# Designing a minibinder against FeoB

The target is the ferrous iron transport protein FeoB from Bacillota.

Target sequence: MNTKNSITTNDKKVYLVGSPNVGKSVIFNYLTDSYALVSNYPGTTVELSTGKILIEGQVVRLIDTPGIYSLYFPISEEEKVTRKVLMTGNPDLVIHVIDAKNIEKMLVMTFELLELGYNLILVLNIIDEAKKLGISINTELLSNILGIPVVGTVSITGQGMRELFFLISKMVI

Starting binder: MKKLKEIKKEVEKYKKDVIKAFKILRKISANSDDDSEEYIKARDDFFKALSKFNKALRKLFKNEQ

Here is the predicted structure of the unmutated complex.
């Protein structure tokens, strides 16, 4: 029984990644069951936020990373830290949050994450605003094309967040 | 429908092209400075492939309506 409950073997880590201003912090706050622990990445002034999600009695760590547009074209120190955190952190799941109205530009990083082989969810946030702009996105069809789950959300109202939570549960537990 | 099926094949082809272009870019970026001619060409090829994928994807979403 104790070996089945070894915390080190069951510590699941979920990383939130995405560019600035996509609503990533609102999604982080919605998902976490705890106050965020904020600390600097070693040797930098770059902050990381860590929260906890309780799923079926199991603690899942949620890591909110600094904003980043691309793993392979970082331009800022914060972006370089996010890249290093992902490359060395062994995430059990990566959630790529994009602003749905900028899908074409922001898919750059989705393809980078796909090629690196992460267990991956794509979140198209602010999807109501994309619809108002006439940007038509079929999330099921996109999910089939990319081979990963795709969820449309409006994080400030909670739309799509229940589905996101269930996907996280299925993919890490 | 025949046209929708062809658009889906086009999207799948361009997806594969994006992945192939990114693999090349990743290999070159590990071995070259970001101002080398090889790196710049690989970067441009990746974004060109992505542009074709995005165009095909828009076409797919329009024909699905």
């Amino acid at each position: 029984m104790n070996t089945k409950n070894s915390i080190t073997t069951n510590d699941k880590k979920v990383y939130l990644v995405g560019s600035p201003n996509v609503g990533k912090s609102v999604i982080f706050n919605y998902l976490t069951d705890s106050y965020a622990l904020v600390s600097n990445y070693p040797g930098t002034t770059v902050e990381l936020s860590t929260g906890k999600i309780l799923i079926e009695g199991q603690v899942v760590r949620l890591i909110d990373t600094p904003g980043i547009y691309s793993l392979y074209f970082p331009i800022s120190e914060e972006e370089k830290v996010t890249r290093k955190v992902l490359m060395t952190g062994n995430p059990d799941l990566v959630i790529h949050v994009i602003d749905a109205k900028n899908i074409e530009k922001m898919l750059v990083m989705t393809f980078e994450l796909l090629e690196l082989g992460y267990n991956l969810i794509l979140v198209l946030n602010i999807i109501d605003e994309a619809k108002k702009l006439g940007i038509s996105i079929n999330t099921e069809l996109l999910s089939n094309i990319l081979g990963i789950p795709v969820v449309g959300t409006v994080s400030i109202t909670g739309q799509g967040m229940r589905e996101l939570f269930f996907l996280i549960s299925k993919m890490v537990i | 429908m025949k046209k929708l099926k062809e658009i889906k094949k086009e999207v799948e082809k361009y997806k594969k092209d994006v992945i192939k272009a990114f693999k090349i870019l990743r290999k070159i970026s590990a071995n070259s400075d970001d101002d080398s001619e090889e790196y710049i060409k690989a970067r441009d090829d990746f974004f060109k492939a992505l542009s074709k994928f995005n165009k095909a994807l828009r076409k797919l979403f329009k024909n699905e309506q």

All structures and changes in binding described here come from computation rather than experiment.

## The far end of the binder's second helix

What does N54Y/R58N/F61V do to the starting design? Computed binding goes down sharply. In the original binder, N54 hydrogen-bonds to the backbone of target E104, R58 forms a salt bridge with the same glutamate, and F61 lies against target S136, I137, N138 and L141. The variant cannot be placed reliably, and the loss cannot be assigned to any one mutation.

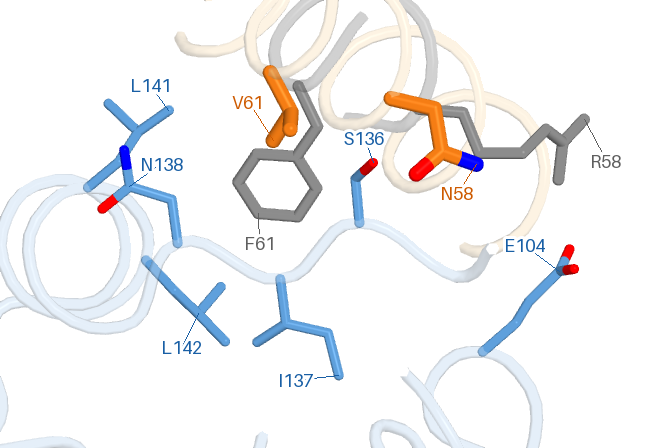
Binder mutations F61V and R58N near target E104, S136, I137, N138, L141 and L142, with old side chains gray, new ones orange and target residues blue. Each close-up shows one of several predicted models, with close polar atoms joined by dashes; a bond that most other predictions lack is treated as absent in the text.

Can F61L stand in for the phenylalanine? Predicted affinity decreases steeply, again with no dependable binding position. Leucine is also hydrophobic, so the patch from target S136 to L141 probably needs the reach and flat face of the ring.

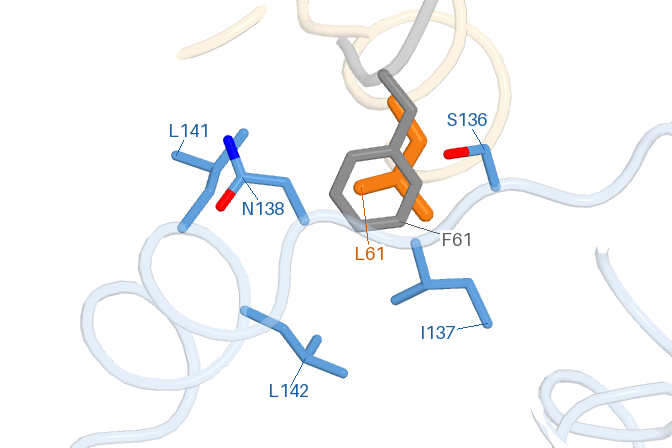
F61L beside target S136, I137, N138, L141 and L142.

And R58G by itself? It is expected to reduce affinity, though less drastically. Glycine keeps no lasting contact with the target, and the salt bridge to E104 disappears. The lost charge pairing is a likely cause, although glycine also tends to destabilize helices.

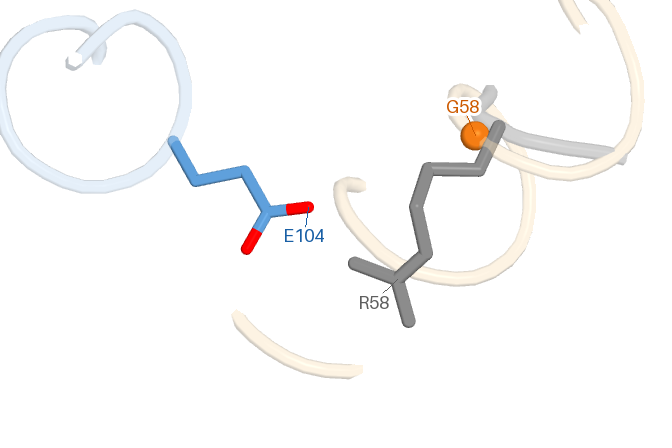
R58G beside target E104.

## The first helix and its neighbors

How does L25S/R26L/L57V fare? Computed binding falls a long way. Binder L25 normally touches target F73, R26 rests on Y72 and pairs with E115, and L57, on the second helix, meets L142. The variant shrinks both leucines and removes a positive charge, but its placement is too uncertain to show which matters most.

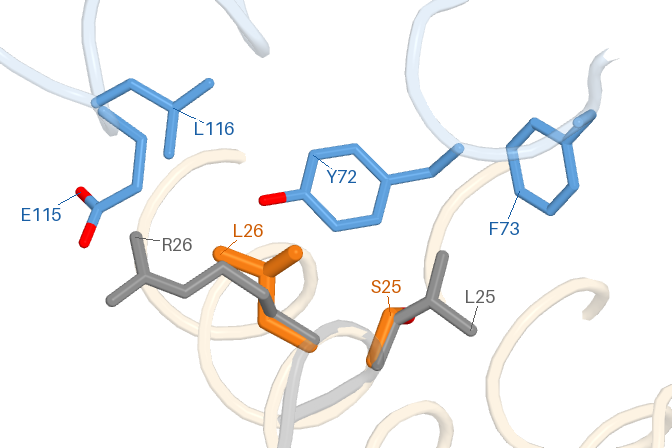
R26L and L25S, overlaid on the earlier design's pose, with target Y72, F73, E115 and L116.

What about V18W/F22K/Y39I? A large decrease in affinity is predicted, and no trustworthy complex emerges. In the starting binder, V18 touches target F111, F22 spans Y72, E112 and E115, and Y39, on the second helix, meets F73. Tryptophan could crowd a space that fits valine, but the other mutations may contribute just as much.

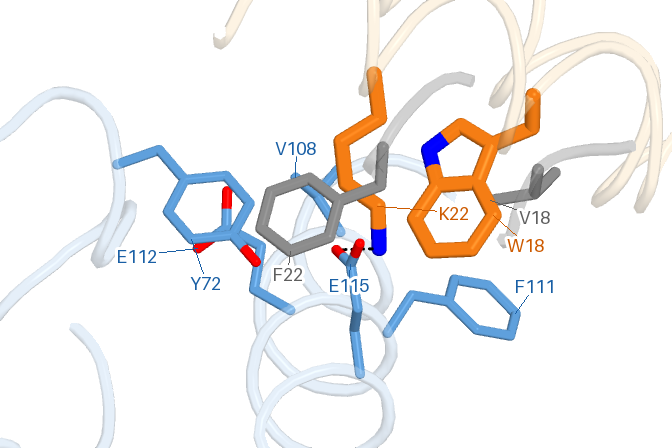
F22K and V18W with target Y72, V108, F111, E112 and E115.

What happens with K8Y, early in the first helix? Predicted affinity increases, and this variant becomes the working design. The lysine only grazes target L141, whereas the tyrosine settles against I145. An uncharged side chain may be a better neighbor for this hydrophobic patch.

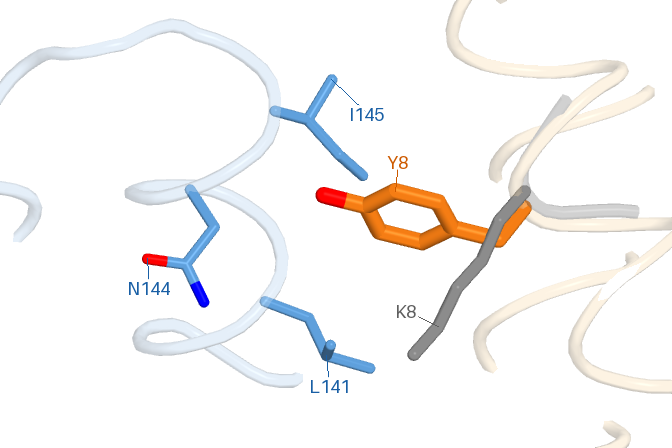
K8Y near target L141, N144 and I145.

Where does K15G/F22A/L50K take the working design? Computed binding drops heavily, and the binder has no reliable placement. Binder K15 had touched target F111 and I145 and hydrogen-bonded to the I145 backbone, while L50 had covered V108 and F111. Cutting back positions 15 and 22 removes packing surface, and lysine at 50 brings charge to a hydrophobic spot. Any of these could be responsible.

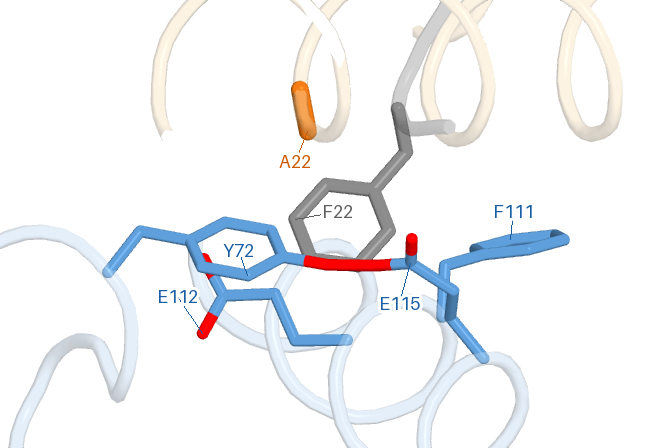
F22A with target Y72, F111, E112 and E115.

How does the same position respond to F22Q? This mutation is expected to enhance affinity, and it joins the working design. Glutamine touches target Y72, E112 and E115, just as phenylalanine did. Elsewhere, binder I19 gains contact with F111 and R26 fits more closely against E115, while F46 leaves F73. A slimmer, flexible side chain may suit this partly acidic site better than a rigid ring.

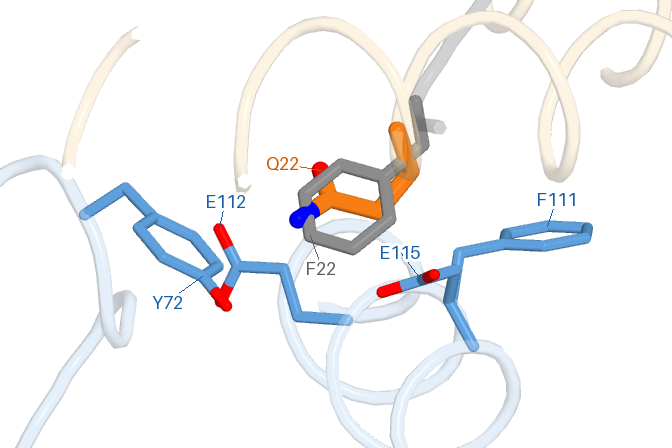
F22Q with target Y72, F111, E112 and E115.

Does it matter which positive residue sits at binder position 26, as in R26K? Here predicted affinity decreases greatly. Arginine touches target Y72, E115 and L116 and forms a salt bridge with E115, but lysine retains only Y72. Binder Y8 also loses I145, and I19 loses F111. In this setting, the shorter lysine seems unable to hold the salt bridge, and the disturbance may spread along the helix.

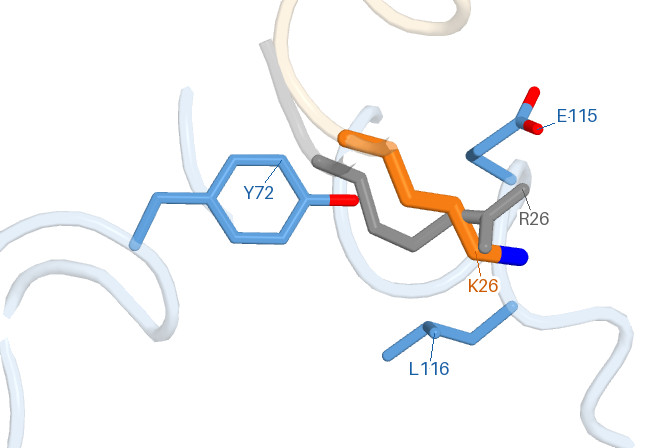
R26K with target Y72, E115 and L116.

What comes of E12K/V18T/Q22M? Computed binding goes up, and all three mutations are carried forward. Their own contacts hardly change: binder K12 still just brushes target N144 and I145, T18 stays on F111, and M22 keeps Y72, E112 and E115. Nearby, binder I19 gains L114 and E115, while K15 gives up I145, hydrogen bond included, for L146. The helix may be seated better, but no mutation can be credited individually.

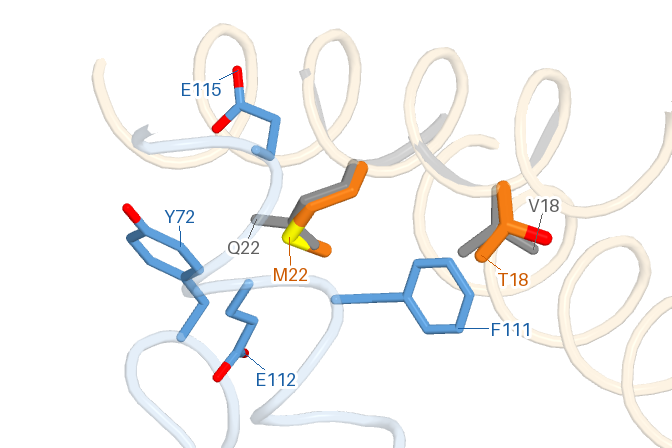
Q22M and V18T with target Y72, F111, E112 and E115.

## Around the target's L141, L142 and I145

What is the effect of L57D in the second helix? It is expected to reduce affinity severely, leaving the binder's position unresolved. The leucine rests against target L142. Aspartate is shorter and charged, and shielding it from water against a hydrocarbon side chain is probably costly.

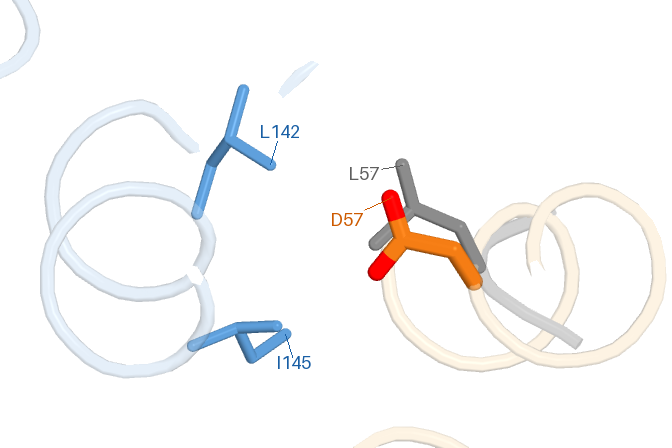
L57D, overlaid on the earlier design's pose, with target L142 and I145.

How does Y8N compare with the working design? Predicted affinity is about the same, so Y8 stays. The tyrosine now touches target L141 and I145, which asparagine only skims, while binder L60 picks up I145. The ring appears dispensable here, and the earlier gain from K8Y may owe something to removing the lysine.

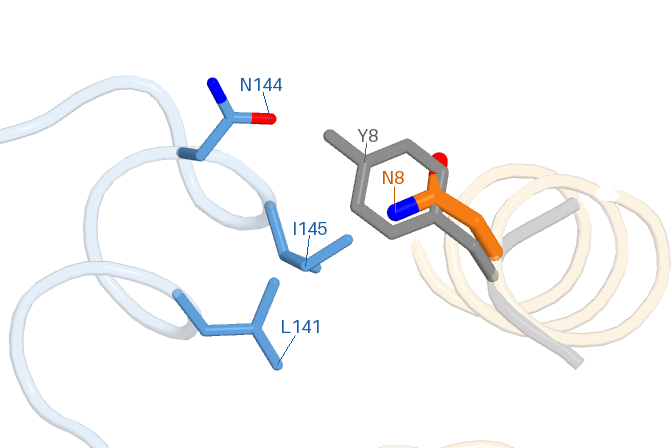
Y8N near target L141, N144 and I145.

Does M1D/V11A/D34K shift the balance? Computed binding holds roughly steady, and the variant is not kept. Binder position 1 stays clear of the target, A11 still touches I145, and F53 gains L146. K34, in the loop between the helices, adds a hydrogen bond to the backbone of target Y72. A new contact need not bring a net predicted gain.

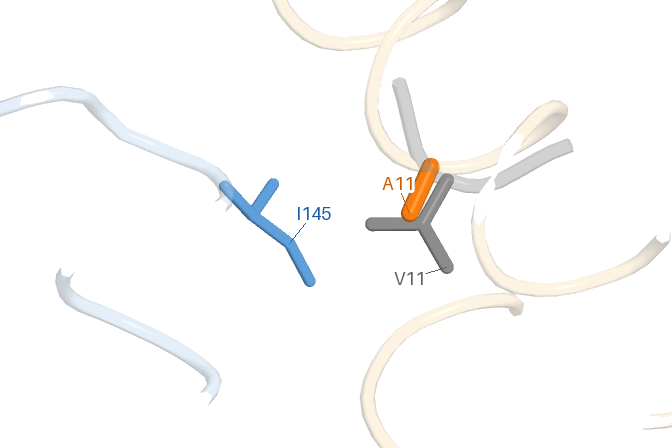
V11A beside target I145.

What if binder position 57 takes a smaller hydrophobic residue, through L57V? Predicted affinity decreases, though less than with aspartate. Valine no longer holds contact with target L142. Binder Y8 also slips off I145, although K15 regains its hydrogen bond to that residue's backbone. Position 57 seems to need length as well as hydrophobicity.

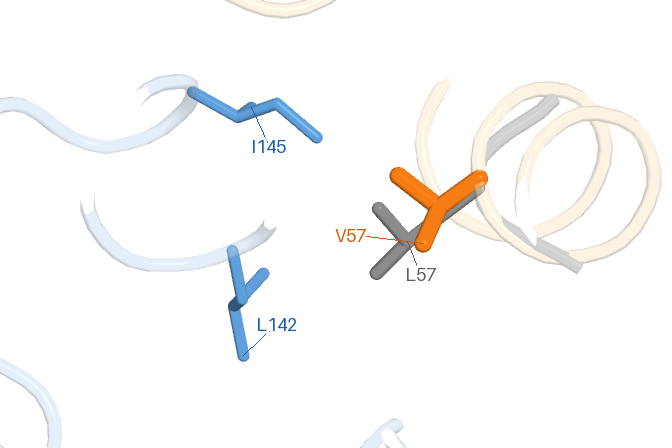
L57V with target L142 and I145.

What does V11A do alone? Computed binding is essentially unchanged, and the working design keeps valine. Alanine maintains the contact with target I145, and binder F53 again reaches L146. That extra contact may offset the smaller side chain.

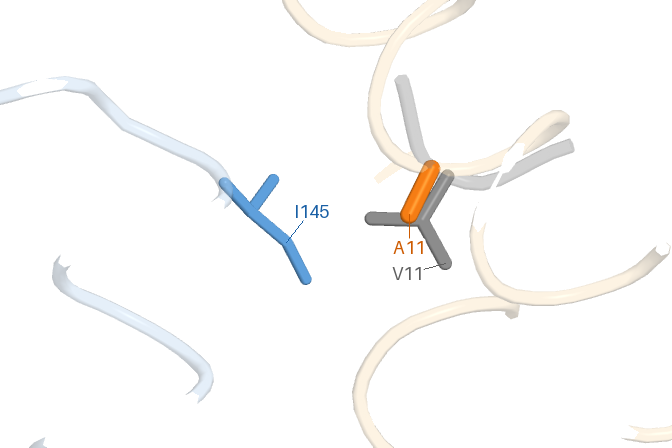
V11A, as a single mutation, beside target I145.

## The E115 side and the margins

How does R26K/Y39F/S51A turn out? Predicted affinity barely moves, and the mutations are left behind. This time binder K26 keeps both the contact with target Y72 and the salt bridge to E115. F39 lies against F73, which the tyrosine now only skims, and position 51 stays off the interface. The contrast with R26K alone suggests that the salt bridge matters more than which residue supplies it. Whether these companion mutations or the intervening E12K/V18T/Q22M let lysine form it is unclear.

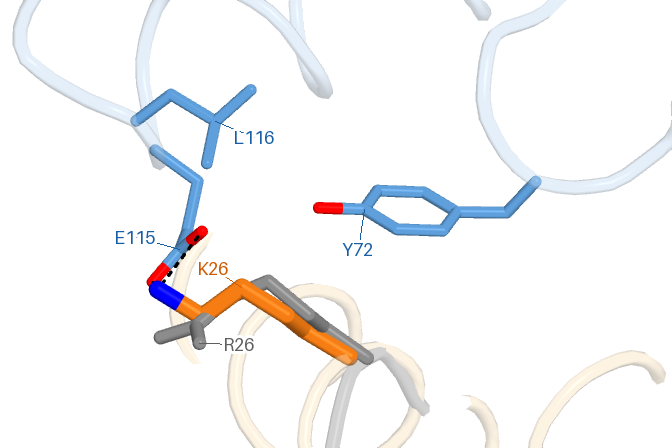
R26K with target Y72, E115 and L116.

Does E6M, near the binder's N-terminus, make a difference? It is expected to leave affinity much as it is, and it is not adopted. Neither glutamate nor methionine makes lasting contact with the target, which probably explains the indifference.

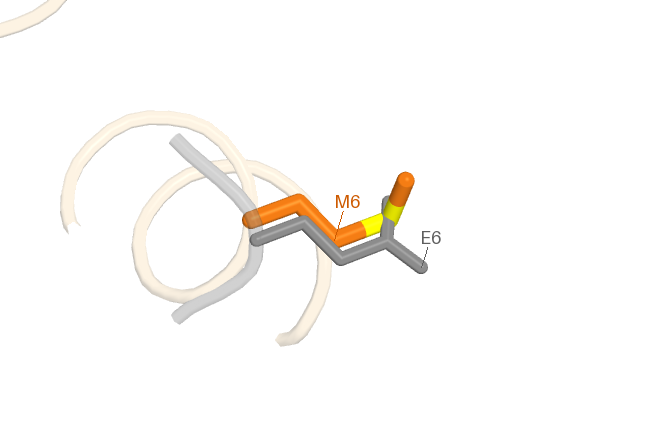
E6M, with no target residue close enough to be drawn.

## What FeoB wants from a binder

The best design carries K8Y/E12K/V18T/F22M. Its predicted affinity is far higher than that of the starting binder, and its interface is modelled with confidence.

Final binder: MKKLKEIYKEVKKYKKDTIKAMKILRKISANSDDDSEEYIKARDDFFKALSKFNKALRKLFKNEQ

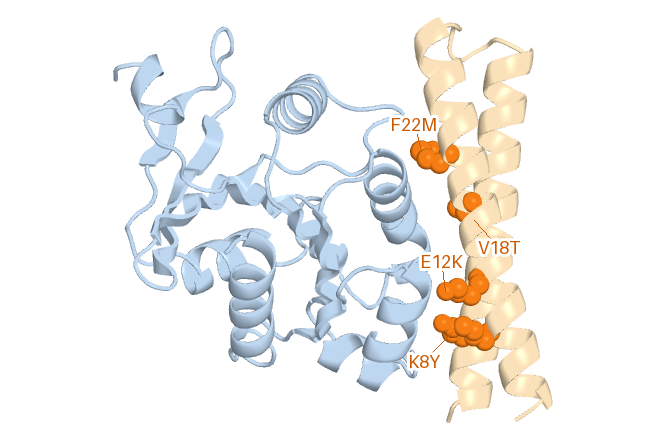
The final complex, with the target pale blue, the binder pale orange and side chains that differ from the start shown as orange spheres.

The predictions favor a broad hydrophobic face. The clearest preferences are for phenylalanine at binder position 61, against target S136 to N138 and L141, and leucine at 57, against L142. Binder I19, L25, F46, F47, L50 and F53 together cover the region around target F73, V108 and F111, although none is tested alone.

At the edges, the predictions favor positive residues paired with the target's glutamates: binder R58 with E104, and R26 with E115. Arginine is the safer choice at 26, since lysine holds the salt bridge in only one of two settings. Position 22 does best with flexible, uncharged glutamine or methionine, and position 8 accepts tyrosine or asparagine. Position 11 tolerates alanine, while changes at 1, 6, 34 and 51 show little net effect in the variants tried.

The changes to avoid, by these predictions, are shrinking F61, shortening or charging L57, and breaking either salt bridge.